Designing a minibinder against restriction endonuclease subunit S

The target is restriction endonuclease subunit S from Enterobacteriaceae.

Target sequence: MSCRYLKIEDFCSTGSGGTPSRAKPEYYEGGDIPWIKSGDLKDSKIYEANEYITAAGLENSSAKIVEKDSILIAMYGATVGRLAILGINAATNQAICNIRPEKTIAD

Starting binder sequence: QKIEIDTSMDSLPMPRNYEEAYREAPGEGGFLAADEEDEDGLPPPSEARRQFASSPNHERTRRRLRRILLDFLLR

Predicted structure:
Amino acid sequence: MSCRYLKIEDFCSTGSGGTPSRAKPEYYEGGDIPWIKSGDLKDSKIYEANEYITAAGLENSSAKIVEKDSILIAMYGATVGRLAILGINAATNQAICNIRPEKTIAD
Amino acid sequence: QKIEIDTSMDSLPMPRNYEEAYREAPGEGGFLAADEEDEDGLPPPSEARRQFASSPNHERTRRRLRRILLDFLLR
């Protein structure tokens, strides 16, 4: 019987986020895209955001939409090591690593 | 068949493109956040790994992540 060793990258996608420039209010004001910051991670499932960005903010930064059910982990800062699961599609700041499983053993 | 998932620091939580993201972050390079609200910029990769490894919850977070991923793999 063999033992199968897997790295996260073998069956998950991973990425990081971004912070649209605070110098441009049009990246934030009136936005409807949820934007999750590392302080929002509380070891639970996230169904709402405390801050939002606009499409312009998304397009002009390293932020990208992370799919619902992705795992979020803070990589640094005051909340380093905290984990959450997205219950919605959302962008995240740059401190958050997103991990999304894509394959099962059967796949 | 036994399944082992490598949740070591080299596999977590650093995206493959972290160095590129660090160079492209909108703020000044280096460490900016001292409180709950992060500002622009990313720390260097070595500093981010050091902070993660030093966090008081890092082992618990790795175990929880491993359990979530195993549950997914065995669906």

All structures and binding outcomes here are computed predictions, not measurements.

Step 1. Is asparagine in place of the binder's Asp6 harmful or helpful? Result: Neither, by prediction, so the starting design remains the current lead. Both versions of this loop residue hydrogen-bond to target Leu6, backbone to backbone, which probably explains why the charge is dispensable.

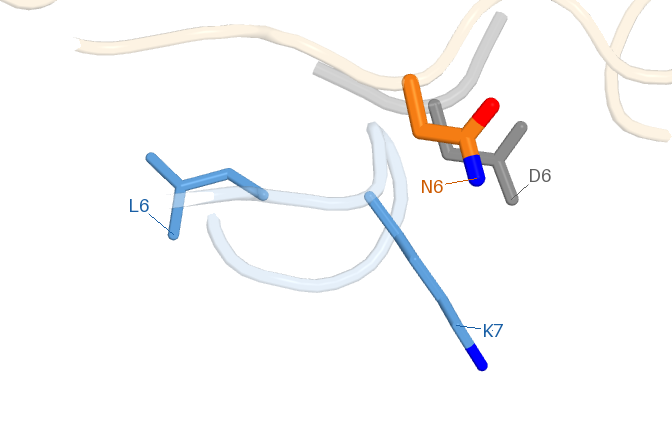
Asparagine (orange, new) in place of Asp6 (gray, old), with target Leu6 and Lys7 (blue). Throughout, dashed lines are the polar contacts of just the one model drawn; some don't hold up in repeat predictions, and the text doesn't count them.

Step 2. What do methionine in place of Asp38, lysine in place of Leu65 and glutamate in place of Leu69 do to the binder's affinity? Result: They lower predicted affinity sharply and are dropped. Loop residue Asp38 has no steady contact, but the leucines, on helix 3, cover target Ile8, Phe11, Ile71, Ile73 and Ile99. The variant cannot be placed reliably on the target. Forcing charges onto that hydrophobic patch is the likely cause, though no substitution is tested alone.

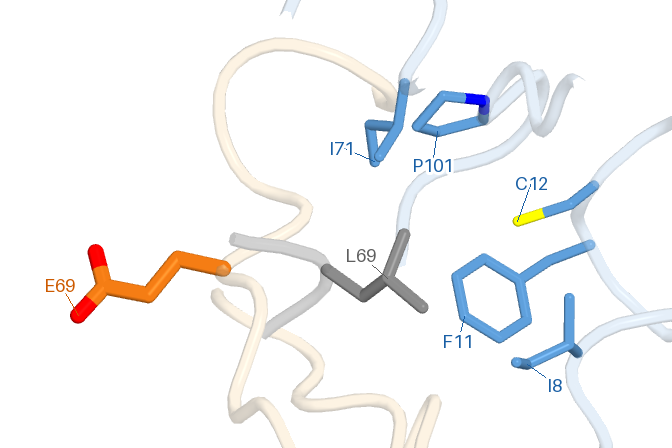
Glutamate in place of Leu69, overlaid on the earlier pose, with target Ile8, Phe11 and Ile71.

Step 3. Is binding preserved, improved or reduced with glycine in place of the binder's Asp40? Result: Improved in the prediction, making this the current lead. The aspartate only grazes target Thr19 and Gln94, whereas the glycine's backbone hydrogen-bonds to Gln94. Binder Phe31 and Leu32 also gain contacts with target Ala78. Glycine's flexibility may let the loop settle closer.

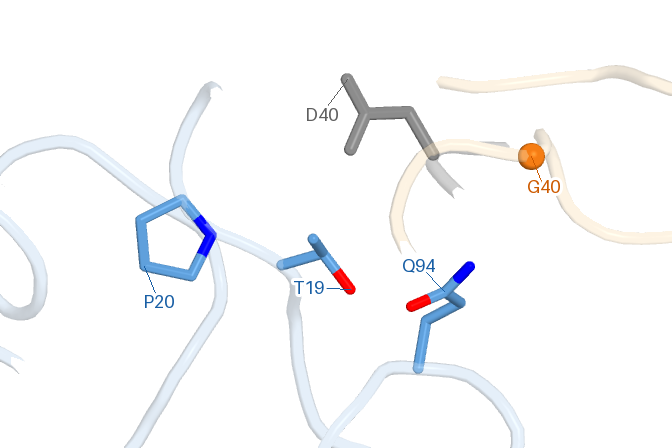
Glycine in place of Asp40, with target Thr19, Pro20 and Gln94.

Step 4. Does the binder gain or lose affinity with arginine in place of Tyr18, methionine in place of Leu69 and glutamine in place of Leu73? Result: It loses predicted affinity, and the current lead stands. The binder shifts, and position 18 on helix 1 loses target Met75. On helix 3, Met69 trades target Ile8 for Cys12, while Gln73 adds a hydrogen bond to the backbone of target Lys103 but gives up Phe11. Poorer hydrophobic packing at any of these sites could be responsible.

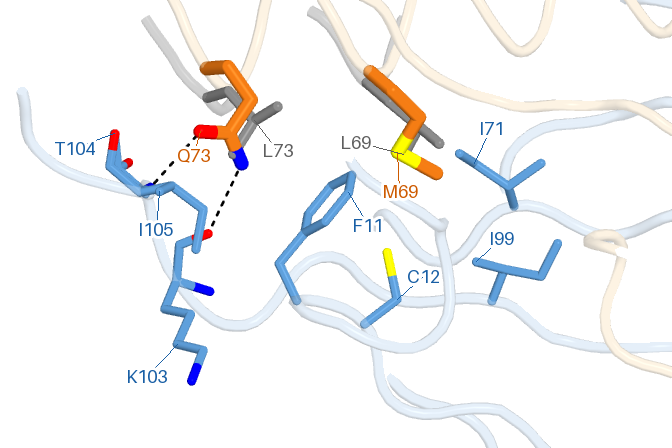
Glutamine in place of Leu73 and methionine in place of Leu69, with target Phe11, Cys12, Lys103 and Ile105.

Step 5. Put plainly, does proline in place of the binder's Lys2 help or harm binding? Result: Neither, really, as modelled, and it is not kept. Proline retains this strand position's packing against target Cys3 and its backbone hydrogen bond to Arg4. The bond to target Ser2 disappears, apparently at little cost.

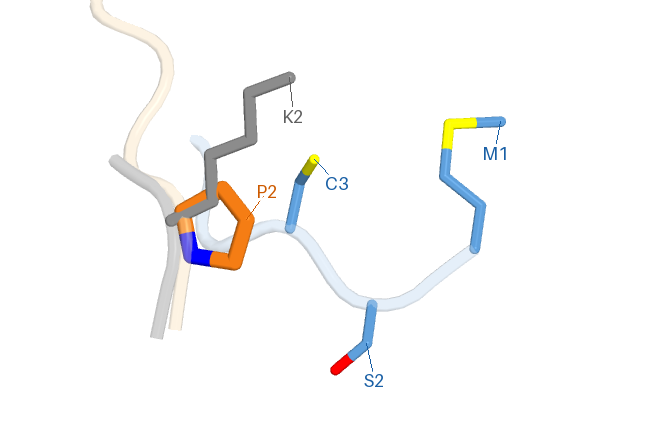
Proline in place of Lys2, with target Met1, Ser2 and Cys3.

Step 6. Would a binder with proline in place of Leu12, arginine in place of Ala48 and lysine in place of Arg75 outcompete the current lead? Result: No, it is predicted to lose. Loop position 12 moves from target Ile8 to Met75, which Arg48 on helix 2 also contacts, while binder Pro13, Pro15 and Tyr18 all lose that methionine. The binder's last residue still only brushes target Thr104. Disturbing helix 1 may outweigh a new salt bridge between binder Glu37 and target Arg22.

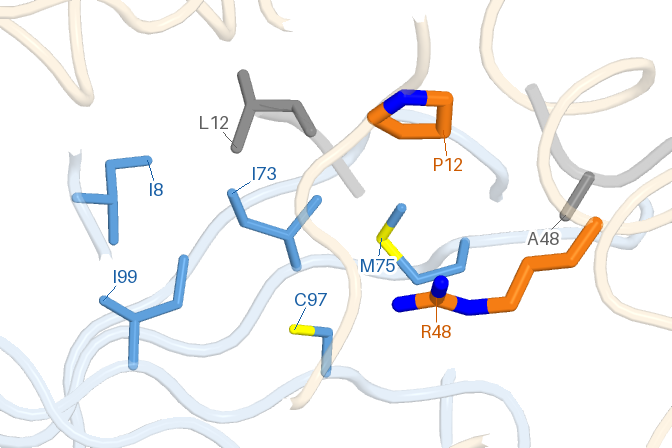
Proline in place of Leu12 and arginine in place of Ala48, with target Ile8, Ile73 and Met75.

Step 7. Is aspartate in place of the binder's Ser8 harmful or helpful? Result: Neither, apparently; predicted binding is similar, and serine stays. Neither residue holds a steady contact from this loop position, and a new contact between binder Asp38 and target Thr19 brings no evident benefit.

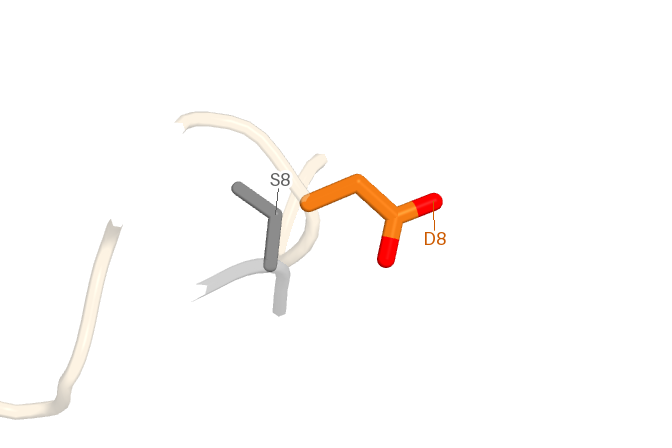
Aspartate in place of Ser8, with no target residue near enough to draw.

Step 8. What do alanine in place of both Pro13 and Pro15, and lysine in place of Arg64, do to the binder's affinity? Result: Nothing meaningful; computed affinity holds steady, and none is kept. On helix 1, position 13 swaps target Met75 for Glu9, and position 15 lets go of target Thr14, Gly15, Met75 and Cys97. New packing of binder Met14 against target Met75, and binder Tyr18 against target Tyr76, may compensate. On helix 3, Lys64 preserves the salt bridge to target Asp43.

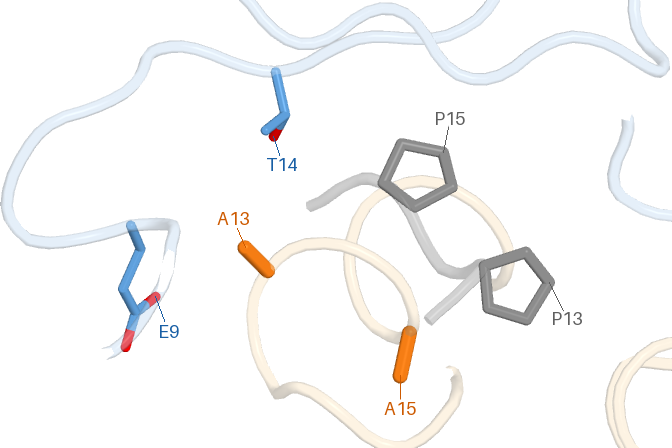
Alanine in place of Pro13 and Pro15, the old binder overlaid on the new pose, with target Glu9 and Thr14.

Step 9. Is binding preserved, improved or reduced with valine in place of the binder's Gly41? Result: Preserved in the model, leaving the current lead unchanged. This loop glycine only skims target Tyr76, so there seems little to lose when valine makes no lasting contact. A salt bridge from binder Asp38 to target Arg22 also goes without clear penalty.

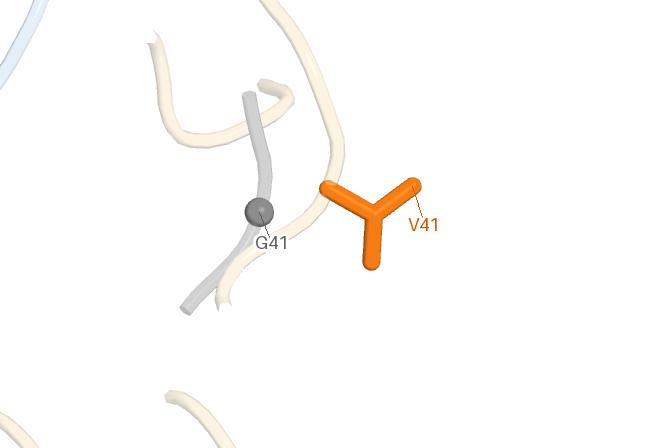
Valine in place of Gly41, with no target residue close enough to show.

Step 10. Does the binder gain or lose affinity with leucine in place of Ala21, glutamine in place of Glu39 and glutamate in place of Arg64? Result: Neither; predicted affinity is about the same, and none is adopted. Positions 21, on helix 1, and 39, in a loop, hardly engage the target before or after. Glu64 forfeits arginine's salt bridge and hydrogen bond to target Asp43. That pairing therefore looks less important than its chemistry suggests, unless the other substitutions offset its loss.

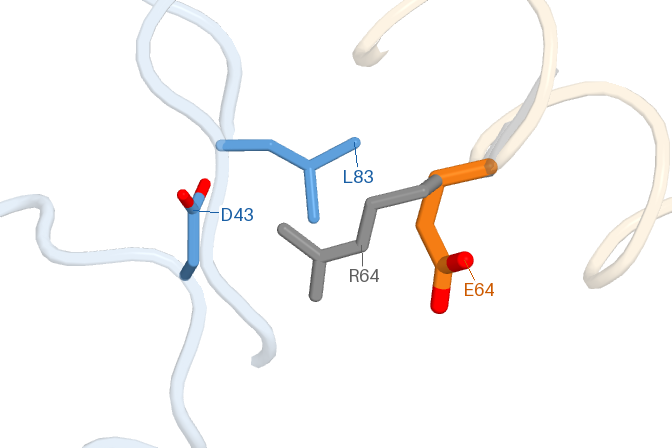
Glutamate in place of Arg64, with target Asp43 and Leu83.

Step 11. In plain terms, do glycine in place of Leu12, tyrosine in place of Leu69 and valine in place of Leu73 help or harm the binder? Result: They greatly harm predicted binding and are discarded. Gly12 has almost no hold on target Ile8. Tyr69 gains target Cys12 but loses Ile71 and Pro101, and the shorter Val73 loses target Thr104 and Ile105, including a backbone hydrogen bond. Leucine's shape seems to suit this surface, though the three effects cannot be separated.

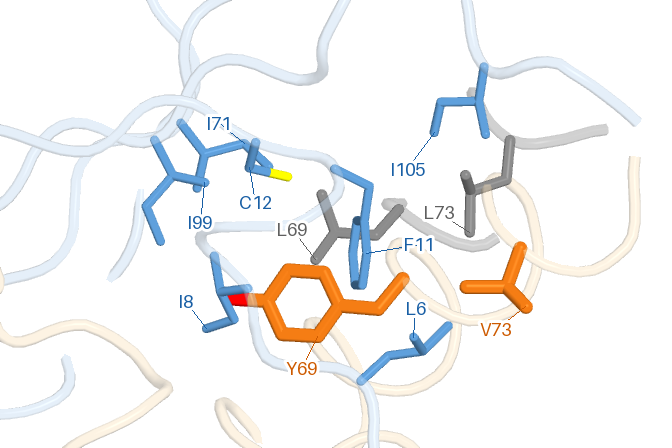
Tyrosine in place of Leu69 and valine in place of Leu73, with target Leu6, Phe11, Ile71 and Ile105.

Step 12. Would a binder with valine in place of Asn17, tyrosine in place of Phe31 and valine in place of Gly41 outcompete the current lead? Result: Yes, by a wide predicted margin, and it becomes the current lead. On helix 1, Asn17 merely brushes target Gly15 and Ser16, whereas Val17 packs against both, plus Met75 and Cys97. Binder Pro13 gains target Ile8, Thr14 and Ile99. Loop position 31 leaves target Gly77 and Ala78 and just reaches Thr19, while Val41, neutral alone, has no steady contact. Hydrophobic packing by Val17 is the likeliest explanation, but it is not isolated.

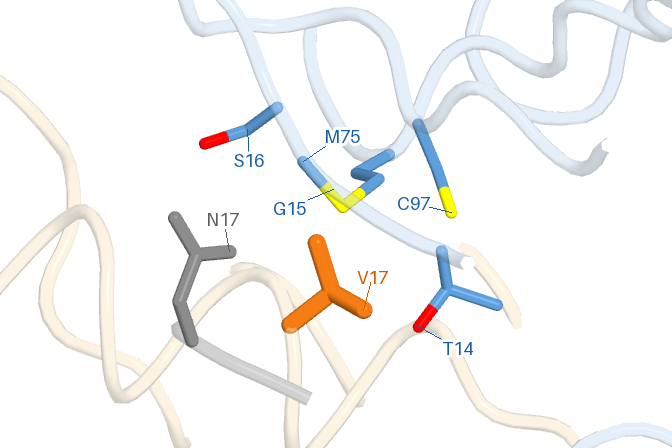
Valine in place of Asn17, the old binder overlaid on the new pose, with target Gly15, Ser16, Met75 and Cys97.

Step 13. Are phenylalanine in place of Tyr31, proline in place of Gln51 and lysine in place of Arg64 harmful or helpful to the binder? Result: Very harmful, by prediction, so none is kept. On helix 2, Gln51 hydrogen-bonds to the backbone of target Gly77 and rests against Val80; proline contacts target Tyr76 instead. Lys64 loses the bonds to target Asp43, Phe31 makes no steady contact, and the binder shifts. Since lysine is tolerated in step 8, suspicion falls on proline, which can distort helices, although position 31 may contribute.

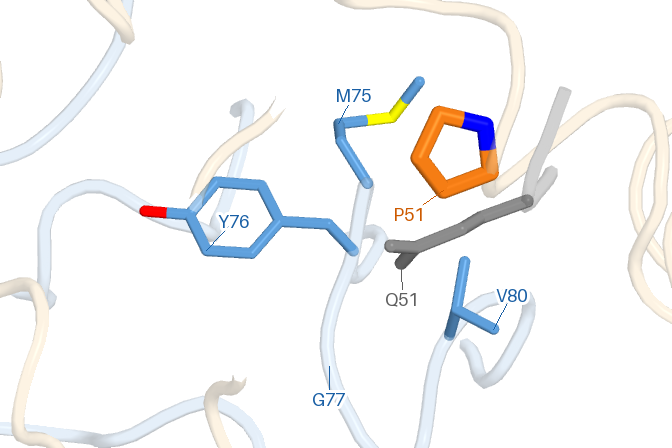
Proline in place of Gln51, with target Tyr76, Gly77 and Val80.

Step 14. What does phenylalanine in place of Pro13 do to the binder's affinity? Result: It lowers computed affinity, so proline stays. Proline nestles against target Ile8, Glu9, Thr14 and Ile99, while phenylalanine only grazes Met75. Neighboring binder Met14 moves from target Ile73 and Met75 to Ile8 and Ile99. The aromatic ring is probably too large here, since the smaller alanine is tolerated in step 8.

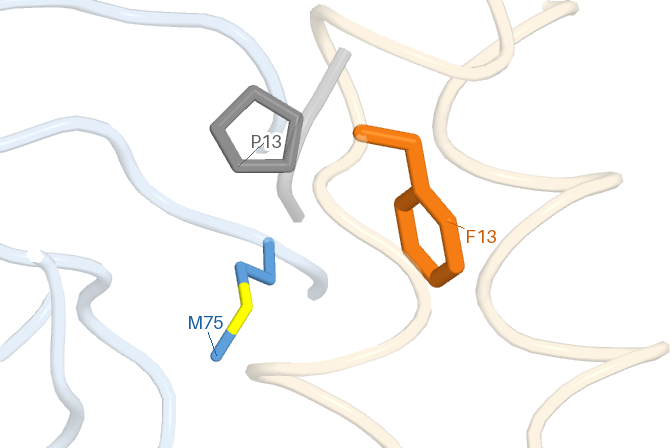
Phenylalanine in place of Pro13, the old binder overlaid on the new pose, with target Met75.

Step 15. Is binding preserved, improved or reduced when the binder has threonine in place of Ile3, tryptophan in place of Glu39 and phenylalanine in place of Leu65? Result: Much reduced in the prediction, and the current lead stands. Strand position 3 exchanges target Arg4 and Ile105 for Leu6. Trp39 loses target Thr19 and a salt bridge to Arg22, and adjacent binder Asp38 loses hydrogen bonds to target Ser38 and Asn93. Phe65 meets the same isoleucines as leucine, so the strand and loop losses are the more visible explanation, though crowding remains possible.

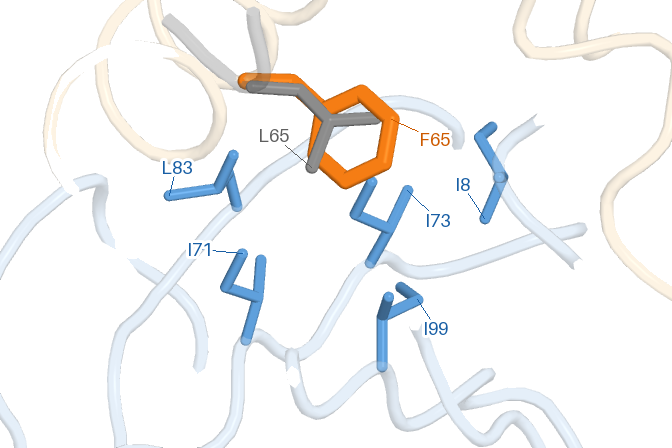
Phenylalanine in place of Leu65, with target Ile8, Ile71, Ile73 and Ile99.

Step 16. Does the binder gain or lose affinity with alanine in place of Ser55? Result: Neither; modelled affinity is essentially unchanged, and serine stays. Alanine keeps this loop's packing against target Val80 but loses the hydrogen bond to its backbone. Binder Phe52 gains target Ile73, which may compensate.

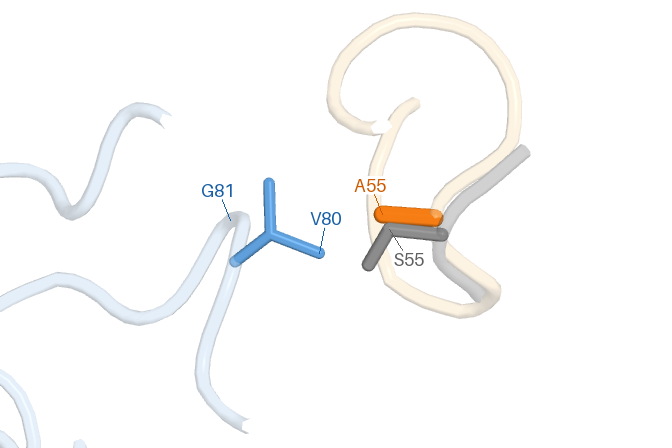
Alanine in place of Ser55, with target Val80 and Gly81.

The best design overall comes from step 12, with valine in place of Asn17, tyrosine in place of Phe31, glycine in place of Asp40 and valine in place of Gly41. It is predicted to bind far better than the starting design, through a confidently modelled interface.

Final binder sequence: QKIEIDTSMDSLPMPRVYEEAYREAPGEGGYLAADEEDEGVLPPPSEARRQFASSPNHERTRRRLRRILLDFLLR

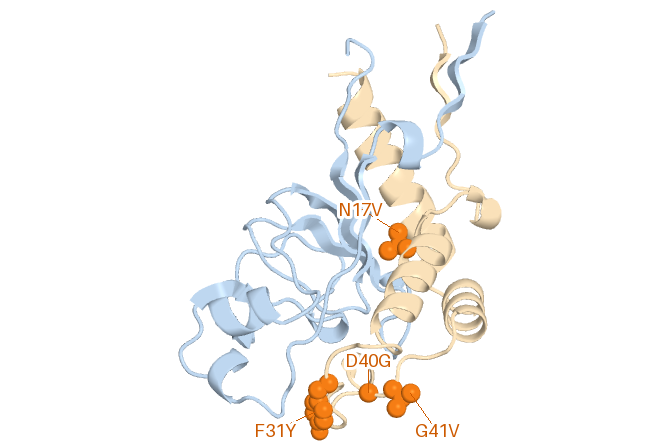
The final complex, with the target pale blue, the binder pale orange and side chains that differ from the start as orange spheres.

The predictions favor a binder that covers the target's hydrophobic surface with well-fitted aliphatic side chains. On helix 3, Leu65, Leu69 and Leu73 lie over target Leu6, Ile8, Phe11, Ile71, Ile73 and Ile99. On helix 1, compact Pro13 meets target Ile8 and Ile99, while Met14, Val17 and Tyr18 gather around target Met75. The binder's opening strand pairs with target Arg4 and Leu6 through its backbone, leaving some freedom at binder positions 2 and 6.

Among the polar contacts, the favored design pairs flexible Gly40 with acidic neighbors: Asp38 hydrogen-bonds to target Ser38 and Asn93, and Glu39 forms a salt bridge with target Arg22. Binder Gln51 reaches the backbone of target Gly77, while the polar bonds of binder Ser55 and Arg64 appear more negotiable.

The predictions argue against a bulky ring at binder position 13. With less certainty, because these substitutions come in groups, they also disfavor charged, polar or differently shaped replacements for those three leucines, proline at position 51, tryptophan at position 39 and threonine at position 3.